Interviewer: What surface of the target does the binder cover?

Designer: A stretch of helices and loops on an antitoxin SocA-like Panacea domain-containing protein from a Candidatus Verstraetearchaeota archaeon. It is rich in aromatic side chains, with charged ones among and around them. Every structure, gain, loss and tie we discuss is a computational estimate, with no measurement behind it.

Interviewer: The target sequence is: MGCLPFYEKLELSRKARSLASVLKAVGIRLSVESFEDRLRAQKVVYMLQLHKEFRRYLDFDFSMFLYGPYSPELAHVYYHMLKEVRELAEVSFSTSALAYARDVDAMSTEKLEVLATLAEAMKVNRGACEEEIVKVVHELKPRYSLEKLHRYLLSLKSLAKKYDLAL

The starting minibinder, 82 residues long, is: MKKKKVLLEEIKRKIKILSLLLGIDTSPFIKFMNSMDDDEVVMILKEDVFYQLKNDEIINNASDSAKKIIKEIKELIKEVKK

The two are predicted to dock like this:
């Protein structure tokens, strides 16, 4: 068949190199062998993109899906491209950004999923109060009480204050 | 070939319906389906999206309409050939 959208493949190659470079610089290893691993990879990258220094290099397009924010661009990158990256860019991060990446990597997949879902809910529902954000996420994650989701939201806000995250 | 493209268009349409029922924005995923080779889309559907649709938490608490659409999407993903 003729050309696939060639520009889109070049752009995905750029995103793959950026991701590989960032992951090396912060010392995060992502497995993609299982669905759970891929789910985690999605949430780690989403959370990193909340930080200004990481957004300088990472620009995957996320939207809310069944397990929280999801990027099919990222899925394509980790399926086809990440292991094929040969040349890494030199990237640098402040001590604060490195600490943030370490905190993200230390979180359970469950916590990452909830925090990422809350963050995305806040992004798409600008102006909504905390109670409404919690209700929106509760509809997607009904196993968590409204009270527990509110405690997670407070944790997210504390993290955002500590690291100056874009919420 | 033609059956694959027909199935992918139906999956895309049903994902849009699901997004309305769940109040989520699937625009980046639709953009991906429109911009990438059909074989790449099929792989992502089978390896990631299908397993997301098995999310018991959402299924157990979804409206009857959302449950029906989720079931239909899963069957279409099974039917589409690699």
């Amino acid at each position: 068949m003729g050309c696939l959208p060639f520009y889109e493949k070049l752009e995905l190659s750029r995103k793959a190199r950026s991701l590989a470079s960032v992951l090396k610089a912060v010392g995060i290893r992502l497995s993609v062998e299982s669905f759970e691993d891929r789910l985690r990879a999605q949430k780690v990258v989403y959370m990193l993109q909340l930080h200004k220094e990481f957004r300088r290099y990472l620009d995957f397009d996320f939207s809310m899906f069944l397990y929280g924010p999801y990027s099919p661009e990222l899925a394509h990158v980790y399926y086809h491209m990440l292991k094929e990256v040969r040349e890494l860019a030199e990237v640098s991060f402040s001590t604060s950004a490195l600490a943030y990446a370490r905190d993200v990597d230390a979180m359970s997949t469950e916590k990452l999923e909830v925090l990422a879902t809350l963050a995305e809910a806040m992004k798409v529902n600008r102006g909504a109060c905390e109670e409404e954000i919690v209700k929106v996420v509760h509809e997607l994650k009904p196993r968590y009480s409204l009270e527990k989701l509110h405690r997670y939201l407070l944790s997210l806000k504390s993290l955002a204050k500590k690291y100056d995250l874009a919420l | 070939m033609k059956k694959k493209k027909v199935l992918l268009e139906e999956i895309k349409r049903k994902i849009k319906i699901l997004s309305l029922l769940l109040g989520i924005d699937t625009s980046p995923f639709i953009k991906f389906m429109n911009s990438m080779d059909d074989d790449e889309v099929v792989m992502i559907l089978k390896e990631d999206v299908f397993y997301q649709l098995k999310n018991d938490e959402i299924i157990n608490n979804a409206s009857d309409s959302a449950k029906k659409i989720i079931k239909e999407i899963k069957e279409l993903i099974k039917e589409v050939k690699k």

Each trial edits the template, meaning the best design so far. Take M36L, where the binder's loop residue Met36 packs on target Leu12 and His76. Does it damage predicted binding?

Designer: It doesn't; predicted binding holds steady, and the template stays. Leucine keeps His76 and trades Leu12 for target Leu4. Binder Phe32 gains contacts while Ile44 loses some, so the shifts may cancel.

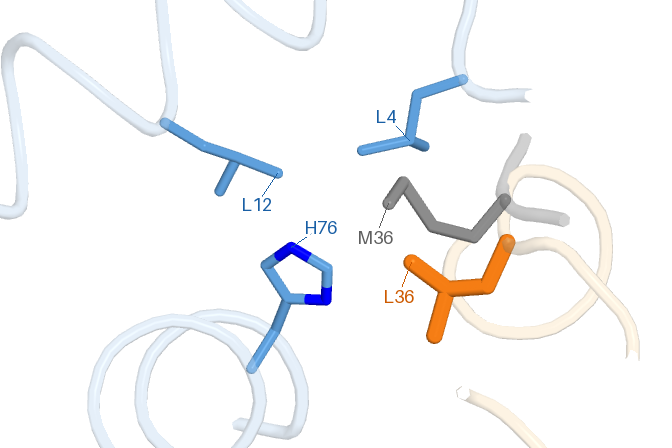
M36L with target Leu4, Leu12 and His76, showing the old side chain in gray, the new in orange and target residues in blue. In every panel, a dashed line is a polar contact in that particular model; the discussion ignores those that don't recur across predictions.

Interviewer: Binder Ile44, in helix 3, rests on target Ala75 and Tyr79. With I44A, is the binder predicted to be less sticky?

Designer: Yes, less sticky, so the edit is dropped. No reliable placement emerges for the binder. Alanine is probably too small to fill the space against those residues.

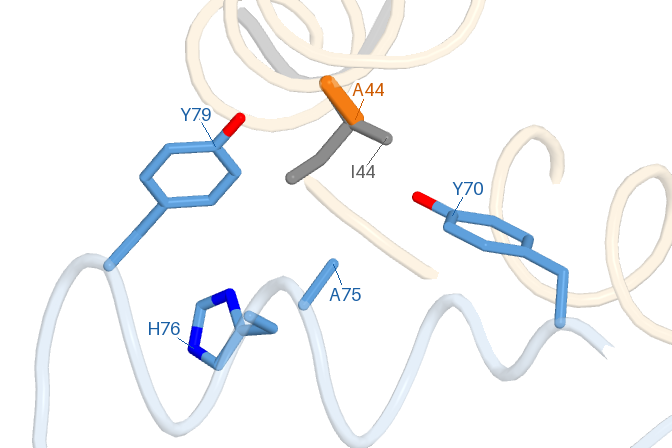
I44A with target Ala75, His76 and Tyr79.

Interviewer: In F29W/E40Q, Phe29 of helix 2 touches target Tyr70 and Pro72, while Glu40 of helix 3 touches His76 and hydrogen-bonds to His80. Is the variant expected to bind more tightly than the template?

Designer: No, less tightly, and neither edit is kept. Tryptophan adds target Phe65, but binder Ile24 and Thr26 lose packing nearby. Glutamine touches both histidines without the hydrogen bond. Either crowding or that missing bond could be responsible.

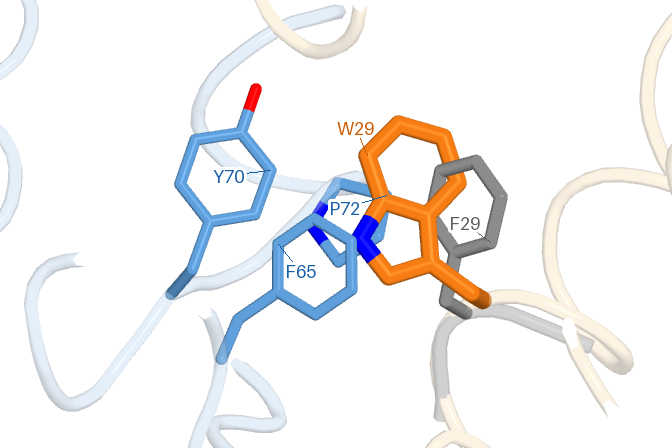
F29W with target Phe65, Tyr70 and Pro72.

Interviewer: Met43, in helix 3, lies against target Tyr79 and His80. In the model, does M43T tighten or loosen the complex?

Designer: It tightens the modelled complex greatly and becomes the template. Threonine touches only Tyr79. Elsewhere, binder Phe32 reaches target His76, Met36 reaches Lys9, and Glu40 forms a salt bridge with Lys9. The shorter side chain may let this part of the binder settle closer.

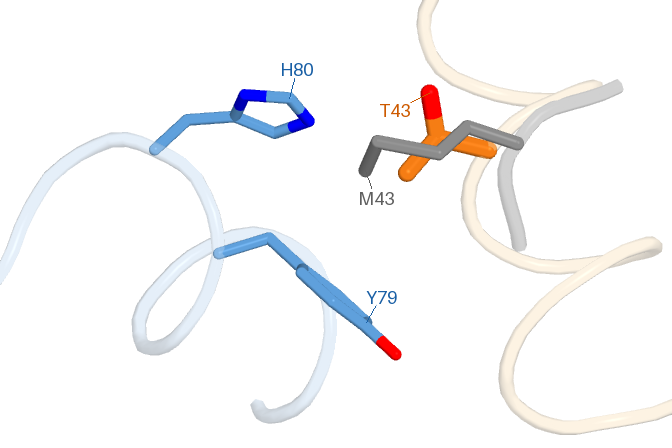
M43T with target Tyr79 and His80.

Interviewer: Consider S35K/E47G. Ser35, in helix 2, touches target Glu8. Glu47, in helix 3, packs on Tyr79 and hydrogen-bonds to Arg38 through its backbone. Does predicted binding suffer?

Designer: No, it improves greatly, and both edits join the template. Lysine sits against Glu8, a complementary charge. Glycine keeps the backbone bond, and binder Asp48 now packs on target Tyr78 and Tyr79. Removing the glutamate may make room for that, but the edits arrive together, so neither can take the credit.

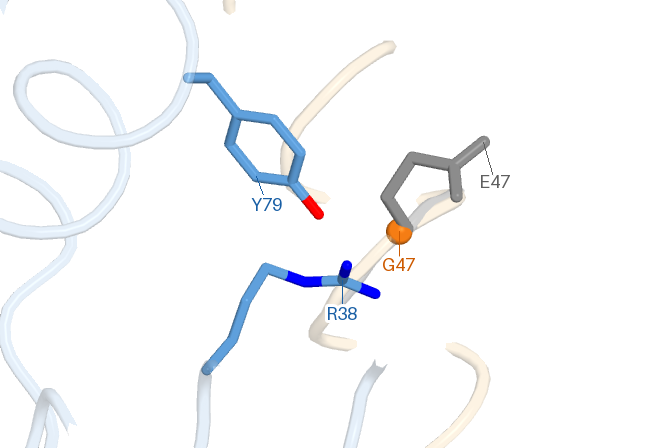
E47G with target Arg38 and Tyr79.

Interviewer: Lys5, in helix 1, has no steady contact with the target. Does K5M reduce predicted stickiness?

Designer: No, the binder comes out equally sticky, and Lys5 stays. Methionine finds no lasting partner either, which suggests the position lies outside the interface.

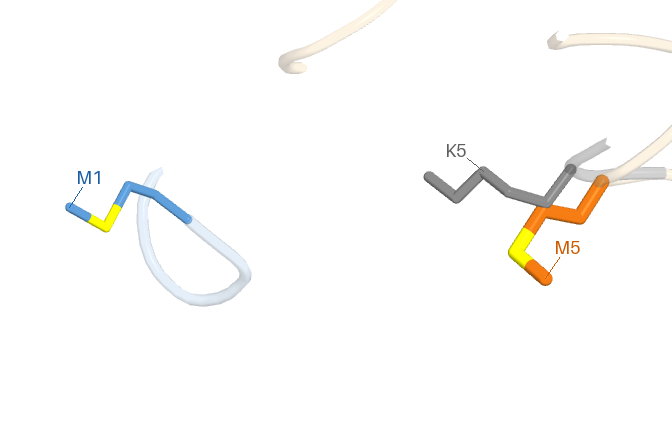
K5M with target Met1.

Interviewer: And K35L, replacing the helix 2 lysine that rests on target Glu8? Is a tighter complex predicted?

Designer: No, about as tight, so lysine remains. Leucine also packs on Glu8, and binder Ile24 picks up target Met64. A positive charge here seems dispensable.

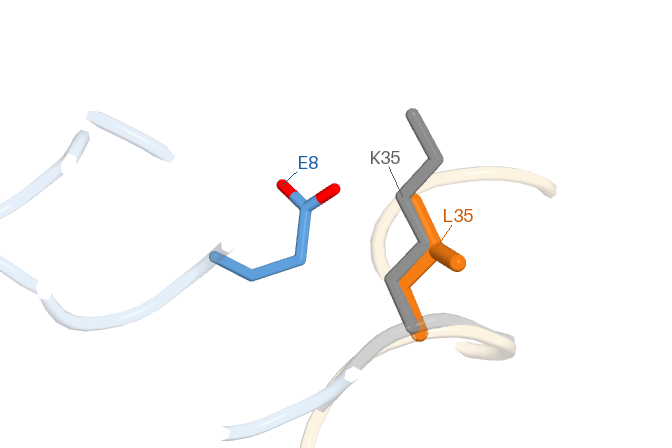
K35L with target Glu8.

Interviewer: D25E/D37M changes two loop residues. Asp25 grazes target Ser63 and Met64, and Asp37 forms a salt bridge with Lys9. Does the modelled complex tighten or loosen?

Designer: It loosens sharply, and the pair is discarded. The model cannot place the binder with confidence. Methionine cannot form that salt bridge, and a longer acid might disturb the loop at 25, but the effects can't be separated.

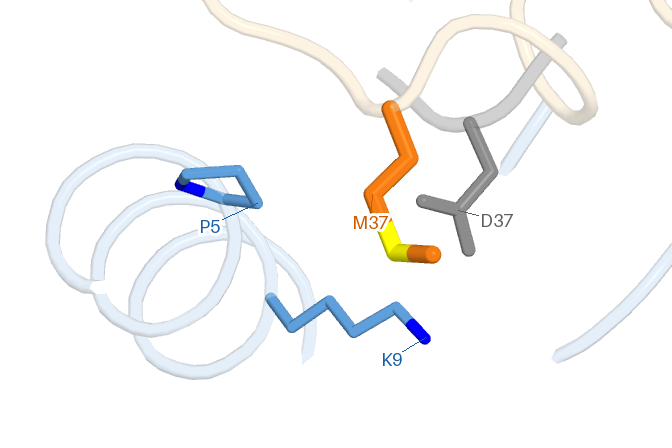
D37M with target Pro5 and Lys9.

Interviewer: In N55L/E57L, loop residue Asn55 packs on target Tyr67 and hydrogen-bonds to the Leu66 backbone. Glu57, in helix 4, lies along Lys141, Pro142 and Arg143, with a hydrogen bond and a salt bridge to the arginine. Is predicted binding damaged?

Designer: It is; binding suffers in the model, and the template stands. Leu55 keeps only Tyr67, and Leu57 has no steady contact. Leucine's side chain cannot make those polar bonds, which probably explains the loss, though either edit could dominate.

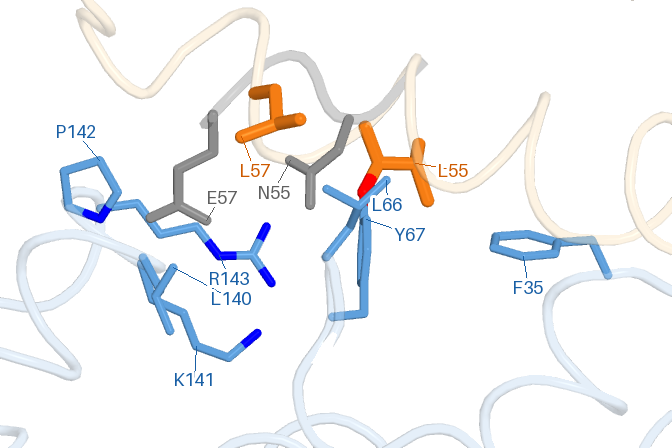
N55L/E57L with target Leu66, Tyr67, Lys141, Pro142 and Arg143.

Interviewer: Ile44 in helix 3 now touches target Ala75, His76 and Tyr79. Does I44R make the binder less sticky in the prediction?

Designer: Yes, far less sticky, with no trustworthy binding arrangement, so isoleucine stays. A long, charged side chain probably fits this site poorly. Taken with alanine, it suggests a need for moderate, nonpolar bulk.

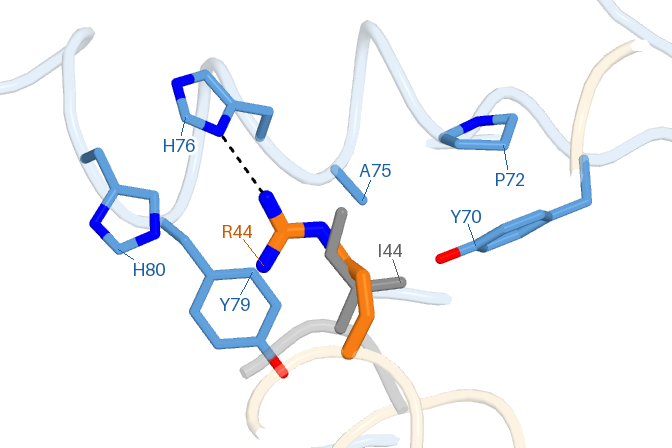
I44R with target Ala75, His76 and Tyr79.

Interviewer: Leu22, in helix 1, only brushes target Leu66. Is L22K expected to bind more tightly than the template?

Designer: No, about as tightly, and it isn't adopted. Lysine forms a salt bridge with target Glu139, and binder Ile24 and Asp25 gain contacts. An exposed charge pair competes with water, which may be why it adds so little.

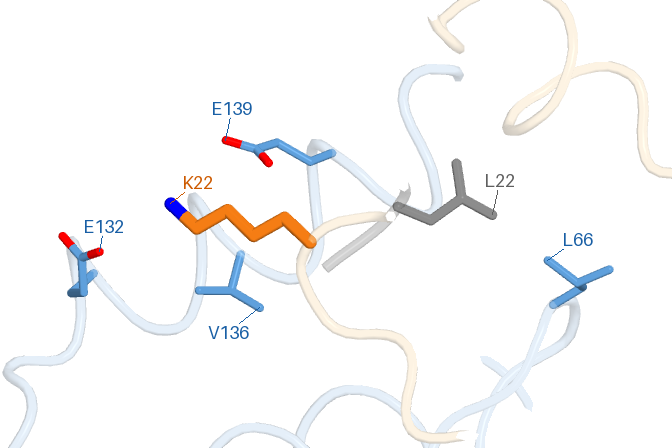
L22K with target Leu66 and Glu139.

Interviewer: D37S alters the loop aspartate that pairs with target Lys9. Is the modelled complex tighter or looser?

Designer: Neither; it is essentially unchanged, and Asp37 stays. Serine makes no steady contact, so the salt bridge appears expendable. Its loss alone is unlikely to explain D25E/D37M.

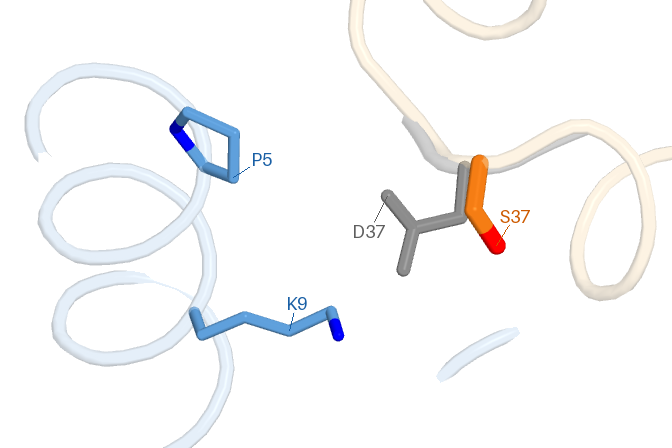
D37S with target Pro5 and Lys9.

Interviewer: Now D48Y/I58Q. Asp48, in helix 3, forms a salt bridge with target Arg38 and hydrogen-bonds to Tyr70, Tyr78 and Tyr79. Ile58, in helix 4, packs on Leu66. Does this harm predicted binding?

Designer: It does, severely, and both edits are dropped. The binder's position becomes uncertain. A bulky, neutral tyrosine is unlikely to reproduce the aspartate's network, but glutamine also makes a nonpolar contact polar, so the cause isn't isolated.

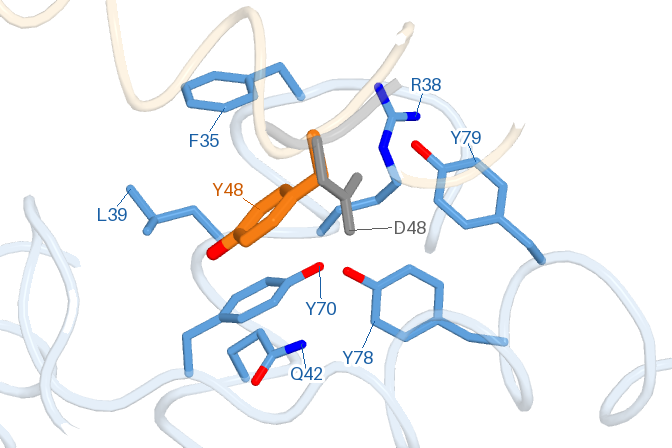
D48Y with target Arg38, Tyr70, Tyr78 and Tyr79.

Interviewer: With F29M, at the helix 2 phenylalanine on target Tyr70 and Pro72, does predicted stickiness fall?

Designer: No, the binder comes out stickier, and this becomes the template. Methionine keeps both contacts and adds Phe65. Binder Ile24 gains target Met64, Phe32 gains Leu12, and the Gly47 backbone bonds to Tyr79. Tryptophan also reaches Phe65, so that contact alone is an unlikely explanation. A slim, flexible chain may fit better.

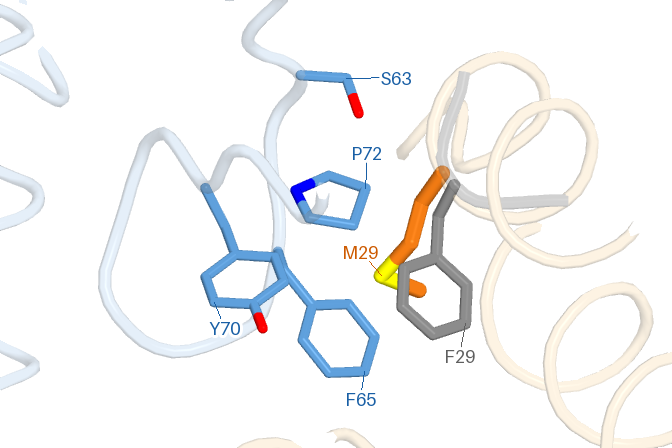
F29M with target Phe65, Tyr70 and Pro72.

Interviewer: Phe32, in helix 2, spans target Leu12, Pro72, Glu73 and His76. Does F32L bind more tightly in the model?

Designer: No, the two are about level, and phenylalanine stays. Leucine keeps just Pro72 and Glu73, and binder Lys35 loses a salt bridge to target Glu8. Binder Met33 and Met36 now reach Pro72, perhaps compensating.

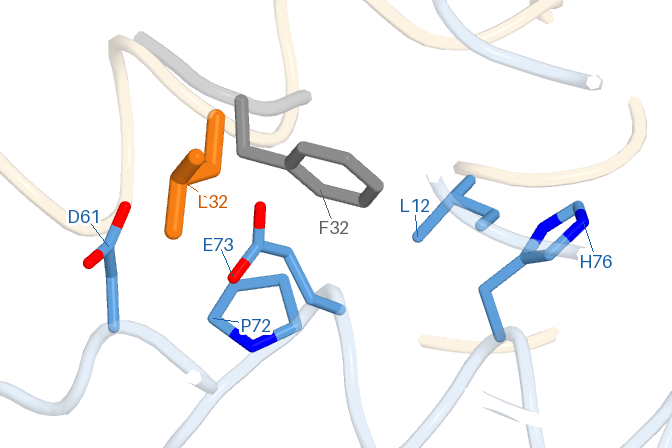
F32L with target Leu12, Pro72, Glu73 and His76.

Interviewer: In P28K/V49I, Pro28 of helix 2 sits on target Ser63, and Val49 of helix 3 on Phe65. Which way does the modelled complex move, tighter or looser?

Designer: Neither, so the template is retained. Lysine only skims target Phe62 and Ser63, while isoleucine keeps Phe65 and adds Tyr70. Both may be tolerated, or a gain may offset a loss.

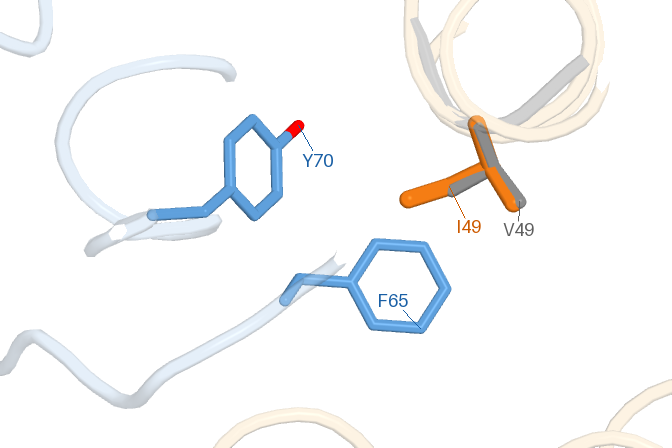
V49I with target Phe65 and Tyr70.

Interviewer: D37Q/N55F changes the loop aspartate paired with target Lys9 and the loop asparagine that touches Tyr67 and bonds to the Leu66 backbone. Does it damage predicted binding?

Designer: It does, and the pair is set aside. Glutamine hardly reaches Lys9. Phenylalanine packs on target Phe35 and Tyr67 but lacks the hydrogen bond, and binder Phe32 loses some packing. Since serine is tolerated at 37, I suspect position 55, though it is never changed alone.

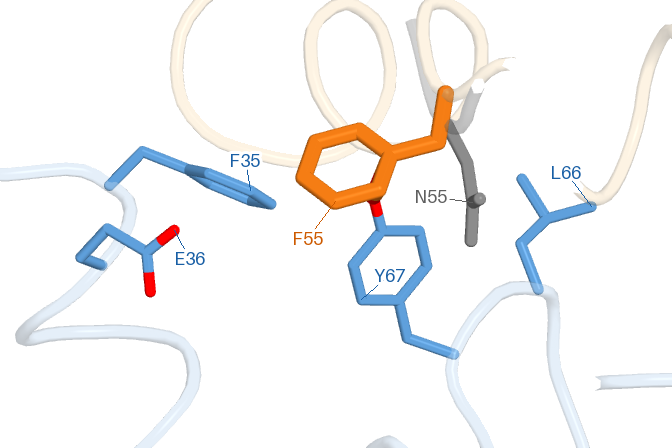
N55F with target Phe35, Leu66 and Tyr67.

Interviewer: With D37N, at that loop aspartate bridging to target Lys9, is the binder predicted to be less sticky?

Designer: No, equally sticky, and the template stays. Asparagine gives up the salt bridge, touches target Gly2 and bonds to it backbone to backbone. As with serine, the charge seems optional.

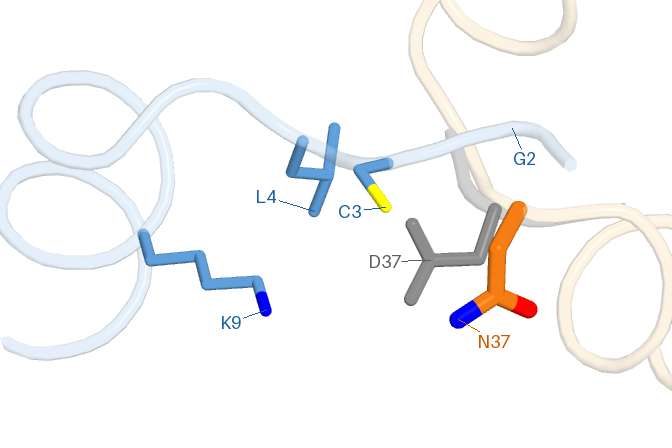
D37N with target Gly2 and Lys9.

Interviewer: Which design is best overall?

Designer: The one carrying F29M/S35K/M43T/E47G. Its predicted binding is far better than the start's, and its interface is modelled with confidence.

Its sequence is: MKKKKVLLEEIKRKIKILSLLLGIDTSPMIKFMNKMDDDEVVTILKGDVFYQLKNDEIINNASDSAKKIIKEIKELIKEVKK

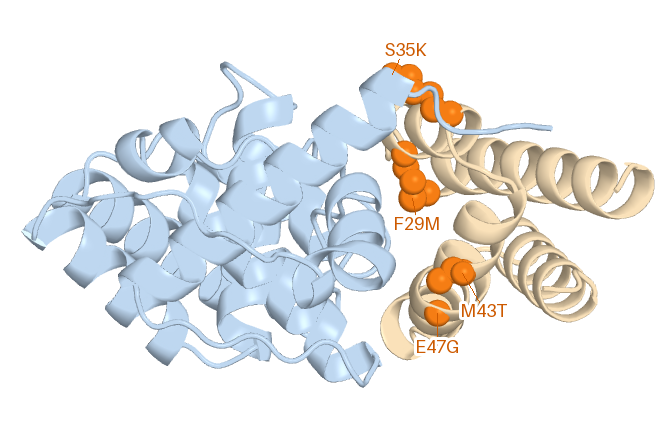
The whole final complex, with the target pale blue, the binder pale orange and side chains that differ from the start as orange spheres.

Interviewer: So what does this target want from a binder?

Designer: In binder helix 3, the predictions favor a medium nonpolar side chain at 44 and a short threonine at 43, against target Tyr79. Methionine suits 29, on target Phe65, Tyr70 and Pro72, and either phenylalanine or leucine serves at 32. Glycine at 47 is favored together with lysine at 35, where leucine does about as well.

They also favor keeping binder Asp48 among target Arg38 and the tyrosines, Asn55 at the Leu66 backbone, and Glu57 at Arg143, although that evidence comes from paired edits. Binder Ile24 and Gln52 pack on the target loop around Phe65 but go untested.

Avoid alanine or arginine at 44, and be wary of replacing those bonded polar residues with nonpolar or aromatic ones. Expect little predicted gain from peripheral salt bridges, such as those at binder positions 22 and 37.